The target is a nucleotidyltransferase family protein from Hallerella.

Target sequence: MTAKMQITPTALGISEKSMAILLQILNAQPHICYAKIFGSREKGNYKEGSDIDLCLFVDNEFPIKNKLHMMRAFEESSLPYKVDLLIFSELQNENLKEHIELVGKTIYERAN

Starting antibody Fv, numbered sequentially along each chain: VH: EVQLQQSGAELVRPGSSVKISCKGSGYTFTDSVMNWVKQRPGQGLEWIGQIAPKDGNTNYNGKFKGKATLTADKSSSTAYMQLSSLTSEDSAVYFCASIILGTDPLRVFWGQGTSVTVSS VL: DIVLTQSPASLTVSLGQRATISCRASESRIVVLDYSVHWYQQKPGQPPKLLIYRASKLASGIPARFSGSGSRTDFTLTINPVEADDVATYYCQQRYVLEVTFGGGTKLEIK

Predicted starting complex, target first:
């Protein structure tokens, strides 16, 4: 049974149009298995214009250069937010990893 | 001392619903994630889902969508699981388990279990 | 869903010997599964108890004769030396991203 997106764009303070742009960019990059939003948008204490804190869960074939390509794609997009991009496997902070794993809001699952 | 106290055993008829509770004490209920786990007699553990009491966000095992509904009451530090449209396959012991956020080492506490028996 | 296959299903050892329990994940592409793999002990009539978290870290109050190792798809729980109090069923669990799954369990017996 495949996992499903568990949260609506409105609960994150993100318009449906902006969510579609996020998902389009994520879906265009191979080897991204899942993506979670964390930080103020996940907690509900964001301000208008707050960054989107986005954590990627990638497979073992994900090219290191693709992170930079995605950062550029987000910057060149019509998103009204700055996207702060992390790769879960690169994180060193155990408390941040636990927070993202347990309470981060899943917005993307790769279709197989 | 962290403690999870579950409601008592249930004997119910097929087609009915049951709601079991799990009351947490000794920790900040909203700084945790409450999980529910099923165990049929002589069998293994099966995850049902979780709820974050702080915002009510839930994640379910797809097998239990439509079967289980998870809720939490922050004011009473109590999580609930409702099982609907009961059949004999739902006869099991049900555990709650709380993961306490922001601790090292990881802290997980389990309730004593609630037996649900579905009988004609 | 990540399927966890435990082996053996049951294991009989002598007191003082080493017991080794294997847990294999169906998904080989996940580079950080070890962060999300945990081991539980369950005795009859009791709830599970956390032994090992994040593949290899010892939970609070657990004796050092329990240890965990492994990465990616292959994880191992080791009990050395086995004591009488270790008669139980052992489960691996993973919590990677979406859904939580348990292995099928390994029943440990002492001969």
């Amino acid at each position: 049974m495949t996992a499903k997106m568990q949260i609506t764009p409105t609960a994150l303070g993100i318009s449906e149009k902006s969510m579609a742009i996020l998902l389009q960019i994520l879906n265009a990059q191979p080897h991204i298995c899942y993506a979670k939003i964390f930080g103020s948008r996940e907690k509900g204490n964001y301000k208008e214009g707050s960054d989107i804190d986005l954590c990627l869960f990638v497979d073992n074939e994900f090219p290191i250069k693709n992170k930079l390509h995605m950062m550029r794609a987000f910057e060149e997009s019509s998103l009204p937010y700055k996207v702060d991009l992390l790769i879960f496997s690169e994180l060193q902070n155990e408390n941040l990893k636990e927070h993202i794993e347990l309470v981060g809001k899943t917005i993307y699952e790769r279709a197989n | 001392e962290v403690q999870l106290q579950q409601s008592g055993a249930e004997l119910v008829r097929p087609g009915s619903s049951v709601k079991i509770s799990c009351k947490g004490s000794g920790y900040t209920f909203t700084d945790s994630v409450m999980n529910w786990v099923k165990q049929r007699p002589g069998q293994g553990l099966e995850w049902i889902g979780q709820i974050a009491p702080k915002d009510g966000n839930t994640n379910y095992n797809g097998k239990f969508k439509g079967k289980a509904t998870l809720t939490a009451d922050k004011s009473s530090s109590t999580a609930y699981m409702q099982l609907s449209s009961l059949t004999s396959e739902d006869s099991a012991v049900y555990f709650c388990a709380s993961i306490i956020l922001g601790t090292d080492p990881l802290r997980v506490f389990w309730g004593q279990g609630t037996s649900v028996t579905v009988s004609s | 869903d990540i399927v966890l296959t435990q082996s053996p299903a049951s294991l009989t050892v002598s007191l003082g010997q080493r017991a080794t329990i294997s847990c294999r994940a169906s998904e080989s592409r996940i580079v950080v599964l070890d962060y999300s793999v945990h081991w539980y002990q369950q005795k009859p009539g009791q709830p599970p108890k956390l032994l090992i978290y994040r593949a290899s870290k010892l939970a609070s109050g657990i004796p050092a004769r329990f240890s965990g190792s492994g990465s990616r798809t292959d994880f191992t729980l080791t009990i050395n030396p086995v004591e009488a109090d270790d008669v139980a069923t052992y489960y691996c669990q993973q919590r990677y991203v979406l859904e939580v799954t348990f292995g099928g369990g390994t029943k440990l017996e002492i001969k």

All structures and outcomes here are computed rather than measured, with each effect judged by comparing predicted interfaces.

## Candidate 1

Q: What is the effect of glutamine in place of light-chain Arg95, in CDR-L3?

A: Predicted binding is reduced, so the starting design remains the incumbent, the best design so far. The arginine only grazes target Glu101 and Leu102, yet with glutamine the antibody cannot be placed reliably on the target. A positive charge near Glu101 may matter more than such slight contact suggests.

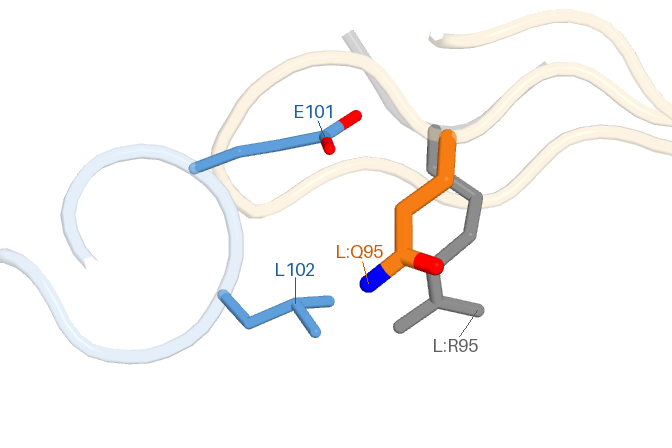
Glutamine (orange) in place of light-chain Arg95 (gray), overlaid on the earlier pose, with target Glu101 and Leu102 (blue). The close-ups each come from a single predicted structure, whose polar contacts are dashed; the text counts only contacts that most of the models share.

## Candidate 2

Q: What happens with tryptophan in place of both heavy-chain Val33, in CDR-H1, and heavy-chain Asn57, in CDR-H2?

A: Predicted affinity falls. Val33 lies at the fringe of target Leu102 and Val103, while Asn57 rests against target Lys105. With the tryptophans, the modelled arrangement is uncertain. Their bulky rings may crowd the interface, but neither substitution can be blamed individually.

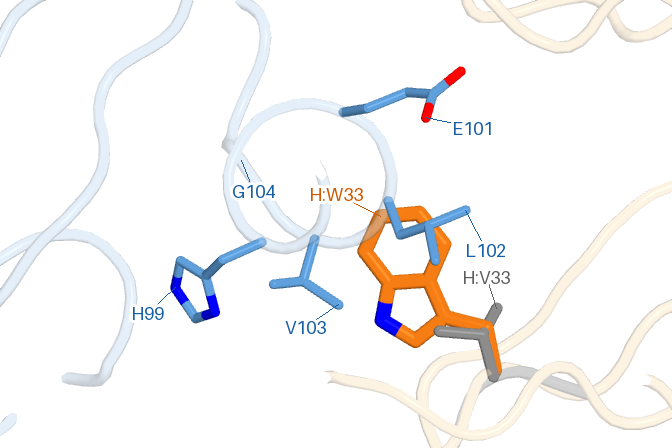
Tryptophan in place of heavy-chain Val33, overlaid on the earlier pose near target Leu102, Val103 and Gly104.

## Candidate 3

Q: How does the design fare with tyrosine in place of light-chain Arg95?

A: Predicted binding is weaker. The arginine's light contact with target Glu101 and Leu102 gives way to a poorly defined complex. Tyrosine offers bulk and a hydrogen-bonding group, but like glutamine it is neutral, which again points to a role for charge.

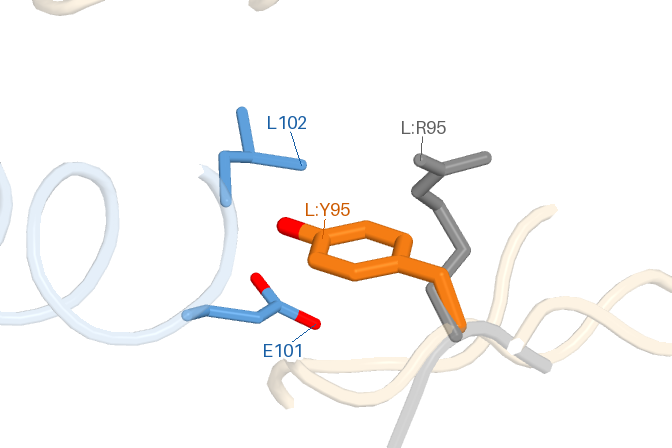
Tyrosine in place of light-chain Arg95, overlaid on the earlier pose beside target Glu101 and Leu102.

## Candidate 4

Q: What follows from aspartate in place of heavy-chain Val33?

A: This substitution is expected to reduce affinity. Valine brushes the nonpolar target residues Leu102 and Val103, and no dependable binding mode emerges with aspartate. A likely reason is the cost of drawing a carboxylate out of water beside hydrophobic side chains.

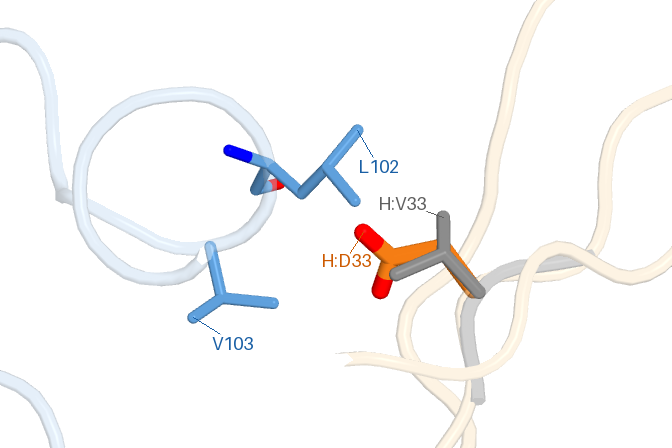
Aspartate in place of heavy-chain Val33, overlaid on the earlier pose beside target Leu102 and Val103.

## Candidate 5

Q: What does arginine in place of heavy-chain Gly102, in CDR-H3, do?

A: It weakens predicted binding. The glycine backbone hydrogen-bonds to target Glu98, whereas the arginine's contacts cannot be established. Although arginine might seem a natural partner for glutamate, the loop may need glycine's small size or backbone freedom to approach it.

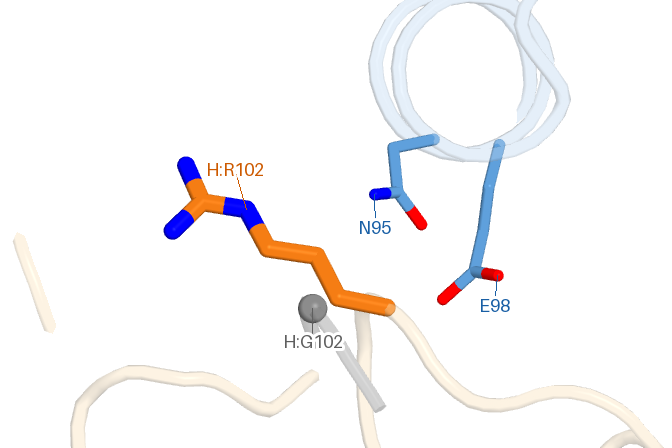
Arginine in place of heavy-chain Gly102, with target Asn95 and Glu98.

## Candidate 6

Q: How does asparagine in place of light-chain Arg54, in CDR-L2, compare with the incumbent?

A: Predicted binding is reduced. Arg54 forms salt bridges with target Glu94 and Glu98, and without it the antibody's placement is doubtful. Asparagine is shorter and uncharged, so it probably cannot span these acidic helix residues.

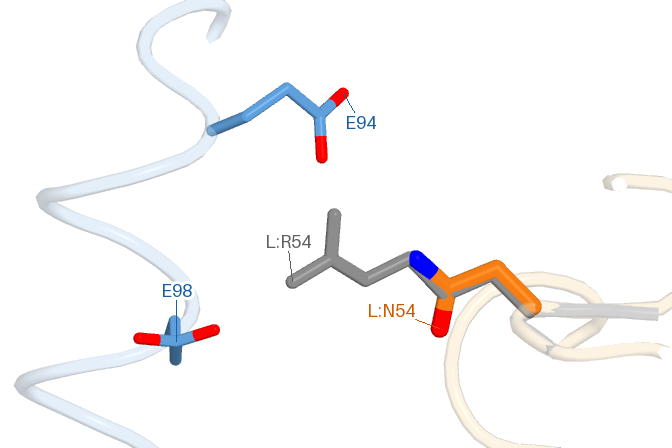
Asparagine in place of light-chain Arg54, overlaid on the earlier pose beside target Glu94 and Glu98.

## Candidate 7

Q: What happens with tyrosine in place of heavy-chain Asn57?

A: Predicted binding is improved, and this candidate becomes the incumbent, carrying Tyr57 forward. Tyrosine keeps the asparagine's packing against target Lys105 and adds a hydrogen bond to the backbone of target Thr106. Its ring plausibly suits the lysine's hydrocarbon stem while extending a hydroxyl beyond asparagine's reach. Candidate 2 also has an aromatic residue here, but its second substitution prevents a direct comparison.

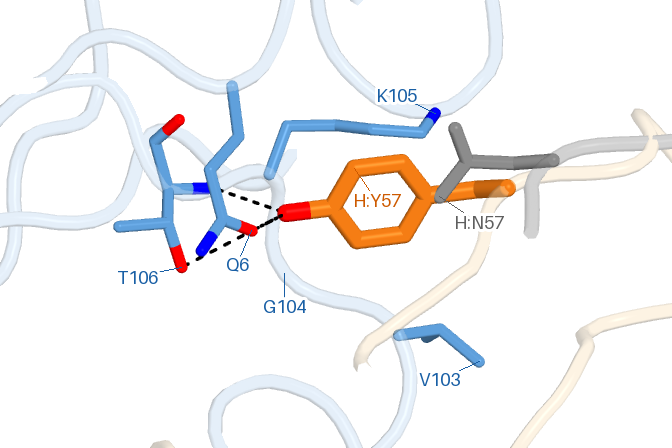
Tyrosine in place of heavy-chain Asn57, with target Gln6, Lys105 and Thr106.

## Candidate 8

Q: What is the effect of proline in place of heavy-chain Leu106, in CDR-H3?

A: Predicted affinity falls sharply. Leucine makes only glancing contact with target Glu98, and the proline version yields no trustworthy complex. That contact does not explain so large a loss; the leucine may instead support the shape of the loop.

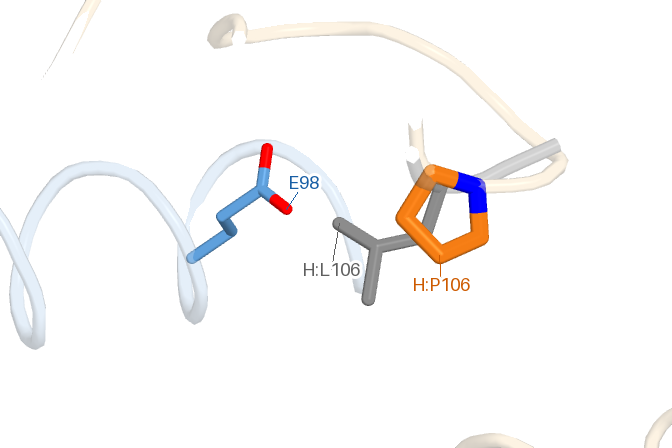
Proline in place of heavy-chain Leu106, with target Glu98.

## Candidate 9

Q: How does the design fare with serine in place of light-chain Tyr96, in CDR-L3?

A: Predicted binding is essentially unchanged, and the incumbent keeps Tyr96. In the incumbent, the tyrosine only skims target Phe57 and Val58; serine instead lightly touches target Glu101. A backbone hydrogen bond between light-chain Arg29 and target Asn60 also disappears. The ring appears to contribute little in this setting.

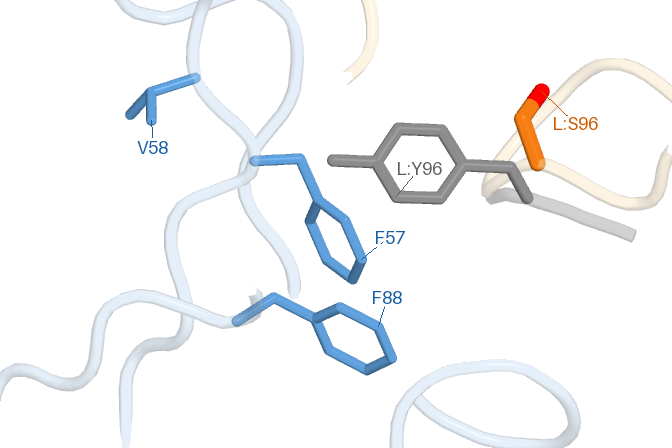
Serine in place of light-chain Tyr96, with target Phe57, Val58 and Phe88.

## Candidate 10

Q: What follows from asparagine in place of light-chain Arg95?

A: Predicted binding is much weaker. Arginine sits just within reach of target Glu101 and Leu102, while asparagine leaves the binding mode unresolved. Another neutral replacement thus fares poorly, consistent with a need for positive charge near the glutamate.

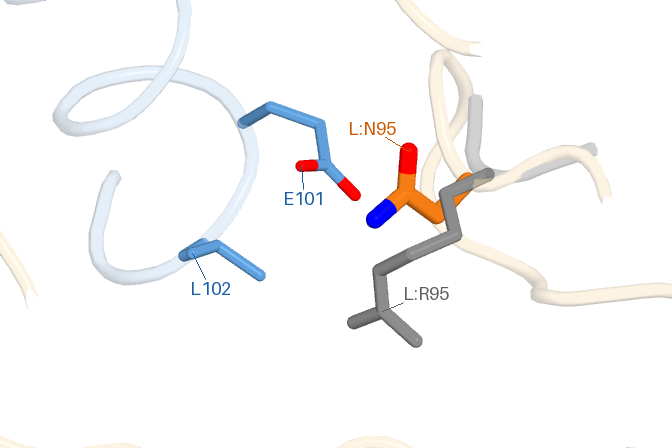
Asparagine in place of light-chain Arg95, overlaid on the earlier pose beside target Glu101 and Leu102.

## Candidate 11

Q: With heavy-chain Tyr57 now present, what does asparagine in place of light-chain Arg54 do?

A: It is expected to reduce affinity greatly. The substitution again removes the side chain that bridges target Glu94 and Glu98, and again the complex is uncertain. The gain from Tyr57, on another part of the target, evidently does not compensate.

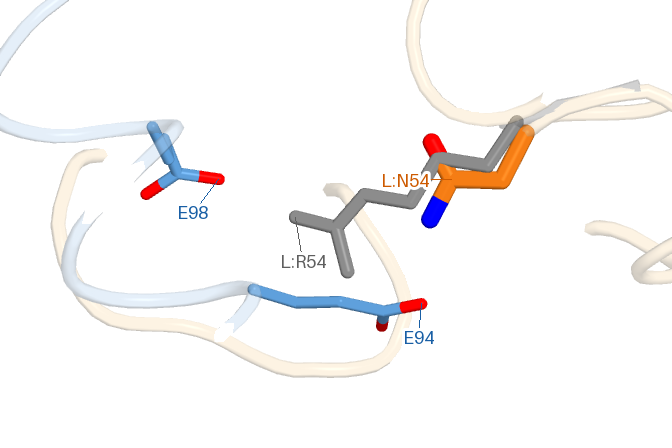
Asparagine in place of light-chain Arg54, overlaid on the earlier pose with target Glu94 and Glu98.

## Candidate 12

Q: How does arginine in place of heavy-chain Leu106 compare with the incumbent?

A: Predicted binding is greatly reduced. Leucine's marginal contact with target Glu98 might suggest an opening for a salt bridge, but arginine produces no reliable arrangement. Since residues as different as proline and arginine both do badly, leucine's own shape or hydrophobicity probably matters.

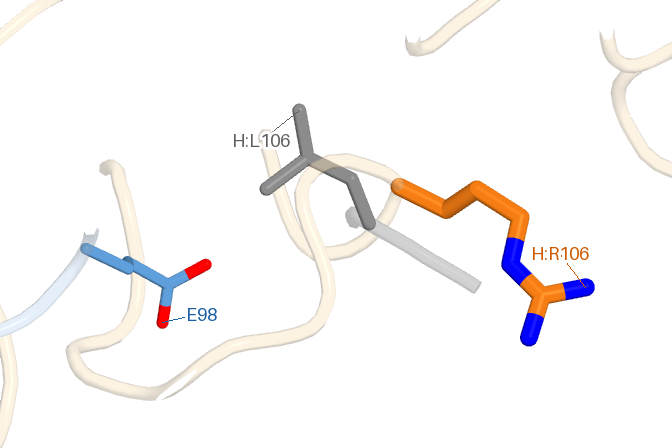
Arginine in place of heavy-chain Leu106, overlaid on the earlier pose beside target Glu98.

## Candidate 13

Q: What happens with lysine in place of light-chain Arg95?

A: Predicted affinity holds about level, and Arg95 stays. Where arginine only grazes target Glu101 and Leu102, lysine forms a salt bridge with Glu101 and a hydrogen bond to its backbone, but also approaches the like charge of target Lys36.

Elsewhere, light-chain Val31, Val97 and Leu98 gain packing against target Cys33, Glu109 and Gln6, respectively. However, Val97 leaves target Phe57, and the hydrogen bonds from heavy-chain Tyr57 to target Thr106 and from light-chain Arg29 to target Asn60 are lost. These changes seem to cancel. Lysine's tolerance here, unlike that of the neutral residues, supports the charge explanation.

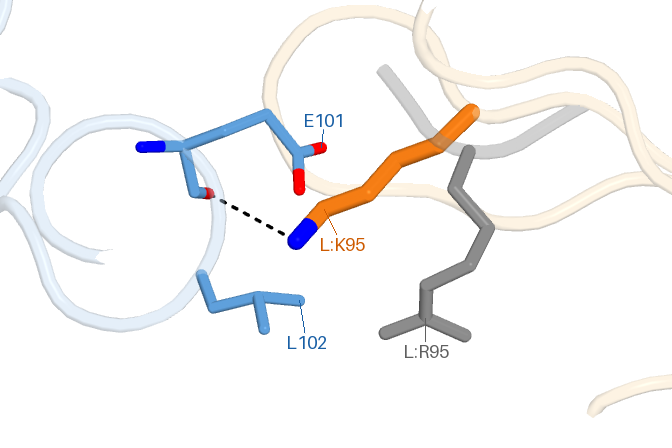
Lysine in place of light-chain Arg95, with the earlier antibody overlaid on the new pose beside target Glu101 and Leu102.

## Candidate 14

Q: What is the effect of serine in place of heavy-chain Leu106, together with aspartate in place of light-chain Leu33, in CDR-L1?

A: Predicted affinity falls steeply. In the incumbent, Leu33 lies against target Phe88 and Leu106 brushes target Glu98; the new residues cannot be positioned with confidence. Aspartate is a poor match for a phenyl ring, and serine may deprive CDR-H3 of hydrophobic support, but their effects cannot be separated.

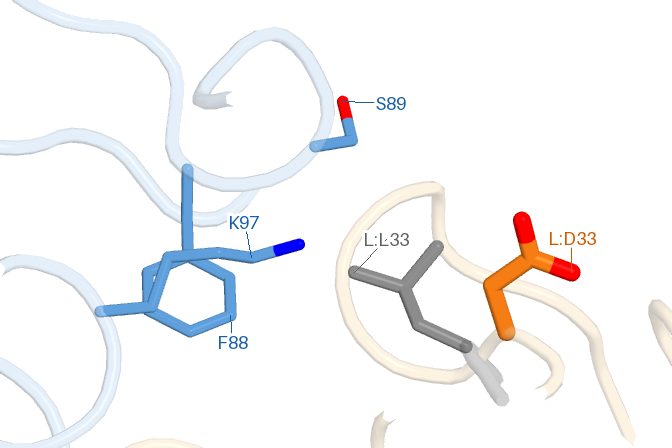
Aspartate in place of light-chain Leu33, overlaid on the earlier pose near target Phe88, Ser89 and Lys97.

## Candidate 15

Q: How does the design fare with alanine in place of light-chain Val97, in CDR-L3?

A: Predicted binding is stronger, and Ala97 joins heavy-chain Tyr57 in the new incumbent. Valine nestles against target Tyr34, Lys36 and Phe57, whereas alanine scarcely reaches Tyr34. The gains appear elsewhere: light-chain Tyr96 hydrogen-bonds through its backbone to target Tyr34 and also bonds to the backbone of target Val58, while heavy-chain Tyr57 meets target Ile7. The smaller side chain may let the surrounding interface settle more favorably.

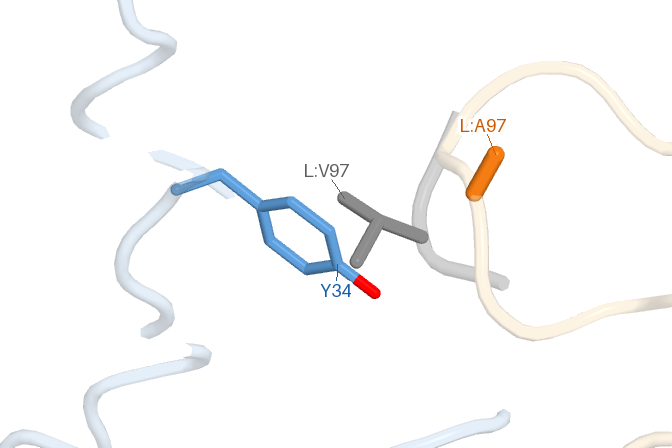
Alanine in place of light-chain Val97, with the earlier antibody overlaid on the new pose beside target Tyr34.

## Candidate 16

Q: What does proline in place of light-chain Arg54 do?

A: Predicted binding is far weaker. Like asparagine, proline cannot reproduce the salt bridges to target Glu94 and Glu98, and the antibody has no well-defined position. Lost charge is the likely common cause, though proline may also strain the loop.

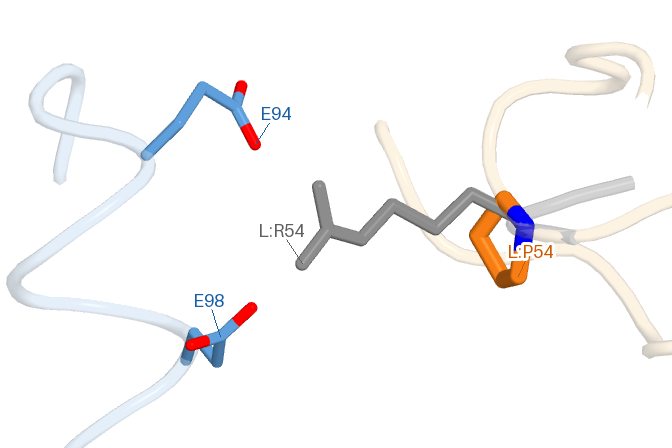
Proline in place of light-chain Arg54, overlaid on the earlier pose beside target Glu94 and Glu98.

## Candidate 17

Q: What follows from aspartate in place of light-chain Leu98, together with isoleucine in place of light-chain Glu99, both in CDR-L3?

A: Predicted affinity rises substantially, and both substitutions enter the incumbent. Leu98 rests against target Tyr34, Thr106 and Glu109, whereas Asp98 forms a salt bridge with target Lys36 and a hydrogen bond to Thr106. Neither residue at light-chain position 99 touches the target consistently.

Light-chain Val31, Arg95 and Tyr96 gain packing against target Asp59, Leu102 and Cys33, respectively. Hydrogen bonds are lost from heavy-chain Tyr57 to target Thr106, from light-chain Ser36 to target Glu101, and from the light-chain Tyr96 backbone to target Tyr34. The new charge pair is a plausible source of the gain, but Ile99 could act indirectly, and neither substitution is tested alone.

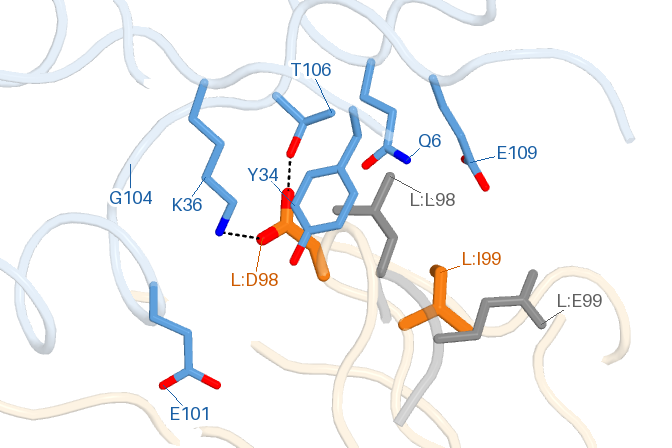
Aspartate and isoleucine in place of light-chain Leu98 and Glu99, with target Tyr34, Lys36, Thr106 and Glu109.

## The resulting design

The best design overall combines heavy-chain Tyr57 with light-chain Ala97, Asp98 and Ile99, and its predicted binding is far stronger than that of the starting antibody.

Its sequence: VH: EVQLQQSGAELVRPGSSVKISCKGSGYTFTDSVMNWVKQRPGQGLEWIGQIAPKDGYTNYNGKFKGKATLTADKSSSTAYMQLSSLTSEDSAVYFCASIILGTDPLRVFWGQGTSVTVSS VL: DIVLTQSPASLTVSLGQRATISCRASESRIVVLDYSVHWYQQKPGQPPKLLIYRASKLASGIPARFSGSGSRTDFTLTINPVEADDVATYYCQQRYADIVTFGGGTKLEIK

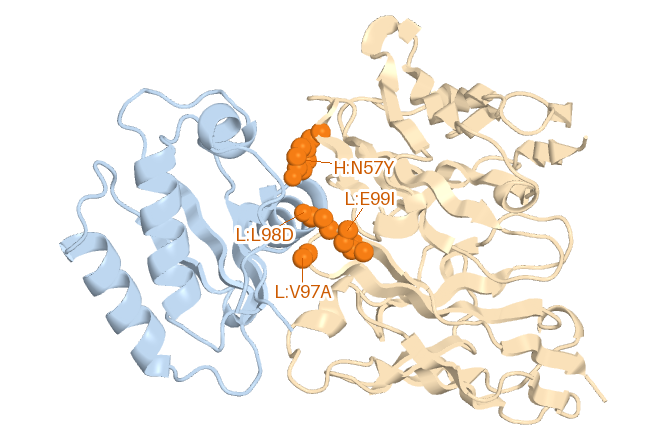
The whole final complex, with the target in pale blue, the antibody in pale orange and the substituted side chains as orange spheres.

## What the target wants

The predictions favor positive charge facing the target's acidic helix: light-chain Arg54 against Glu94 and Glu98, and arginine or lysine at light-chain position 95 near Glu101. On the same helix, heavy-chain Gly102 bonds through its backbone to target Glu98, heavy-chain Ile99 and Leu101 cover target Leu102, and light-chain Tyr35 lies against target Lys97, Glu98 and Glu101. The last three antibody positions are untested.

Around target Lys105, the favored design pairs the negative charge of heavy-chain Asp55 with the ring of heavy-chain Tyr57. Near target Tyr34 and Lys36, the predictions favor a small residue at light-chain position 97, followed by aspartate and isoleucine as a pair.

They argue against neutral residues at light-chain positions 54 and 95, aspartate at heavy-chain position 33 and arginine at heavy-chain position 102. They also favor keeping heavy-chain Leu106, despite its slight contact, and, less certainly, hydrophobic light-chain Leu33.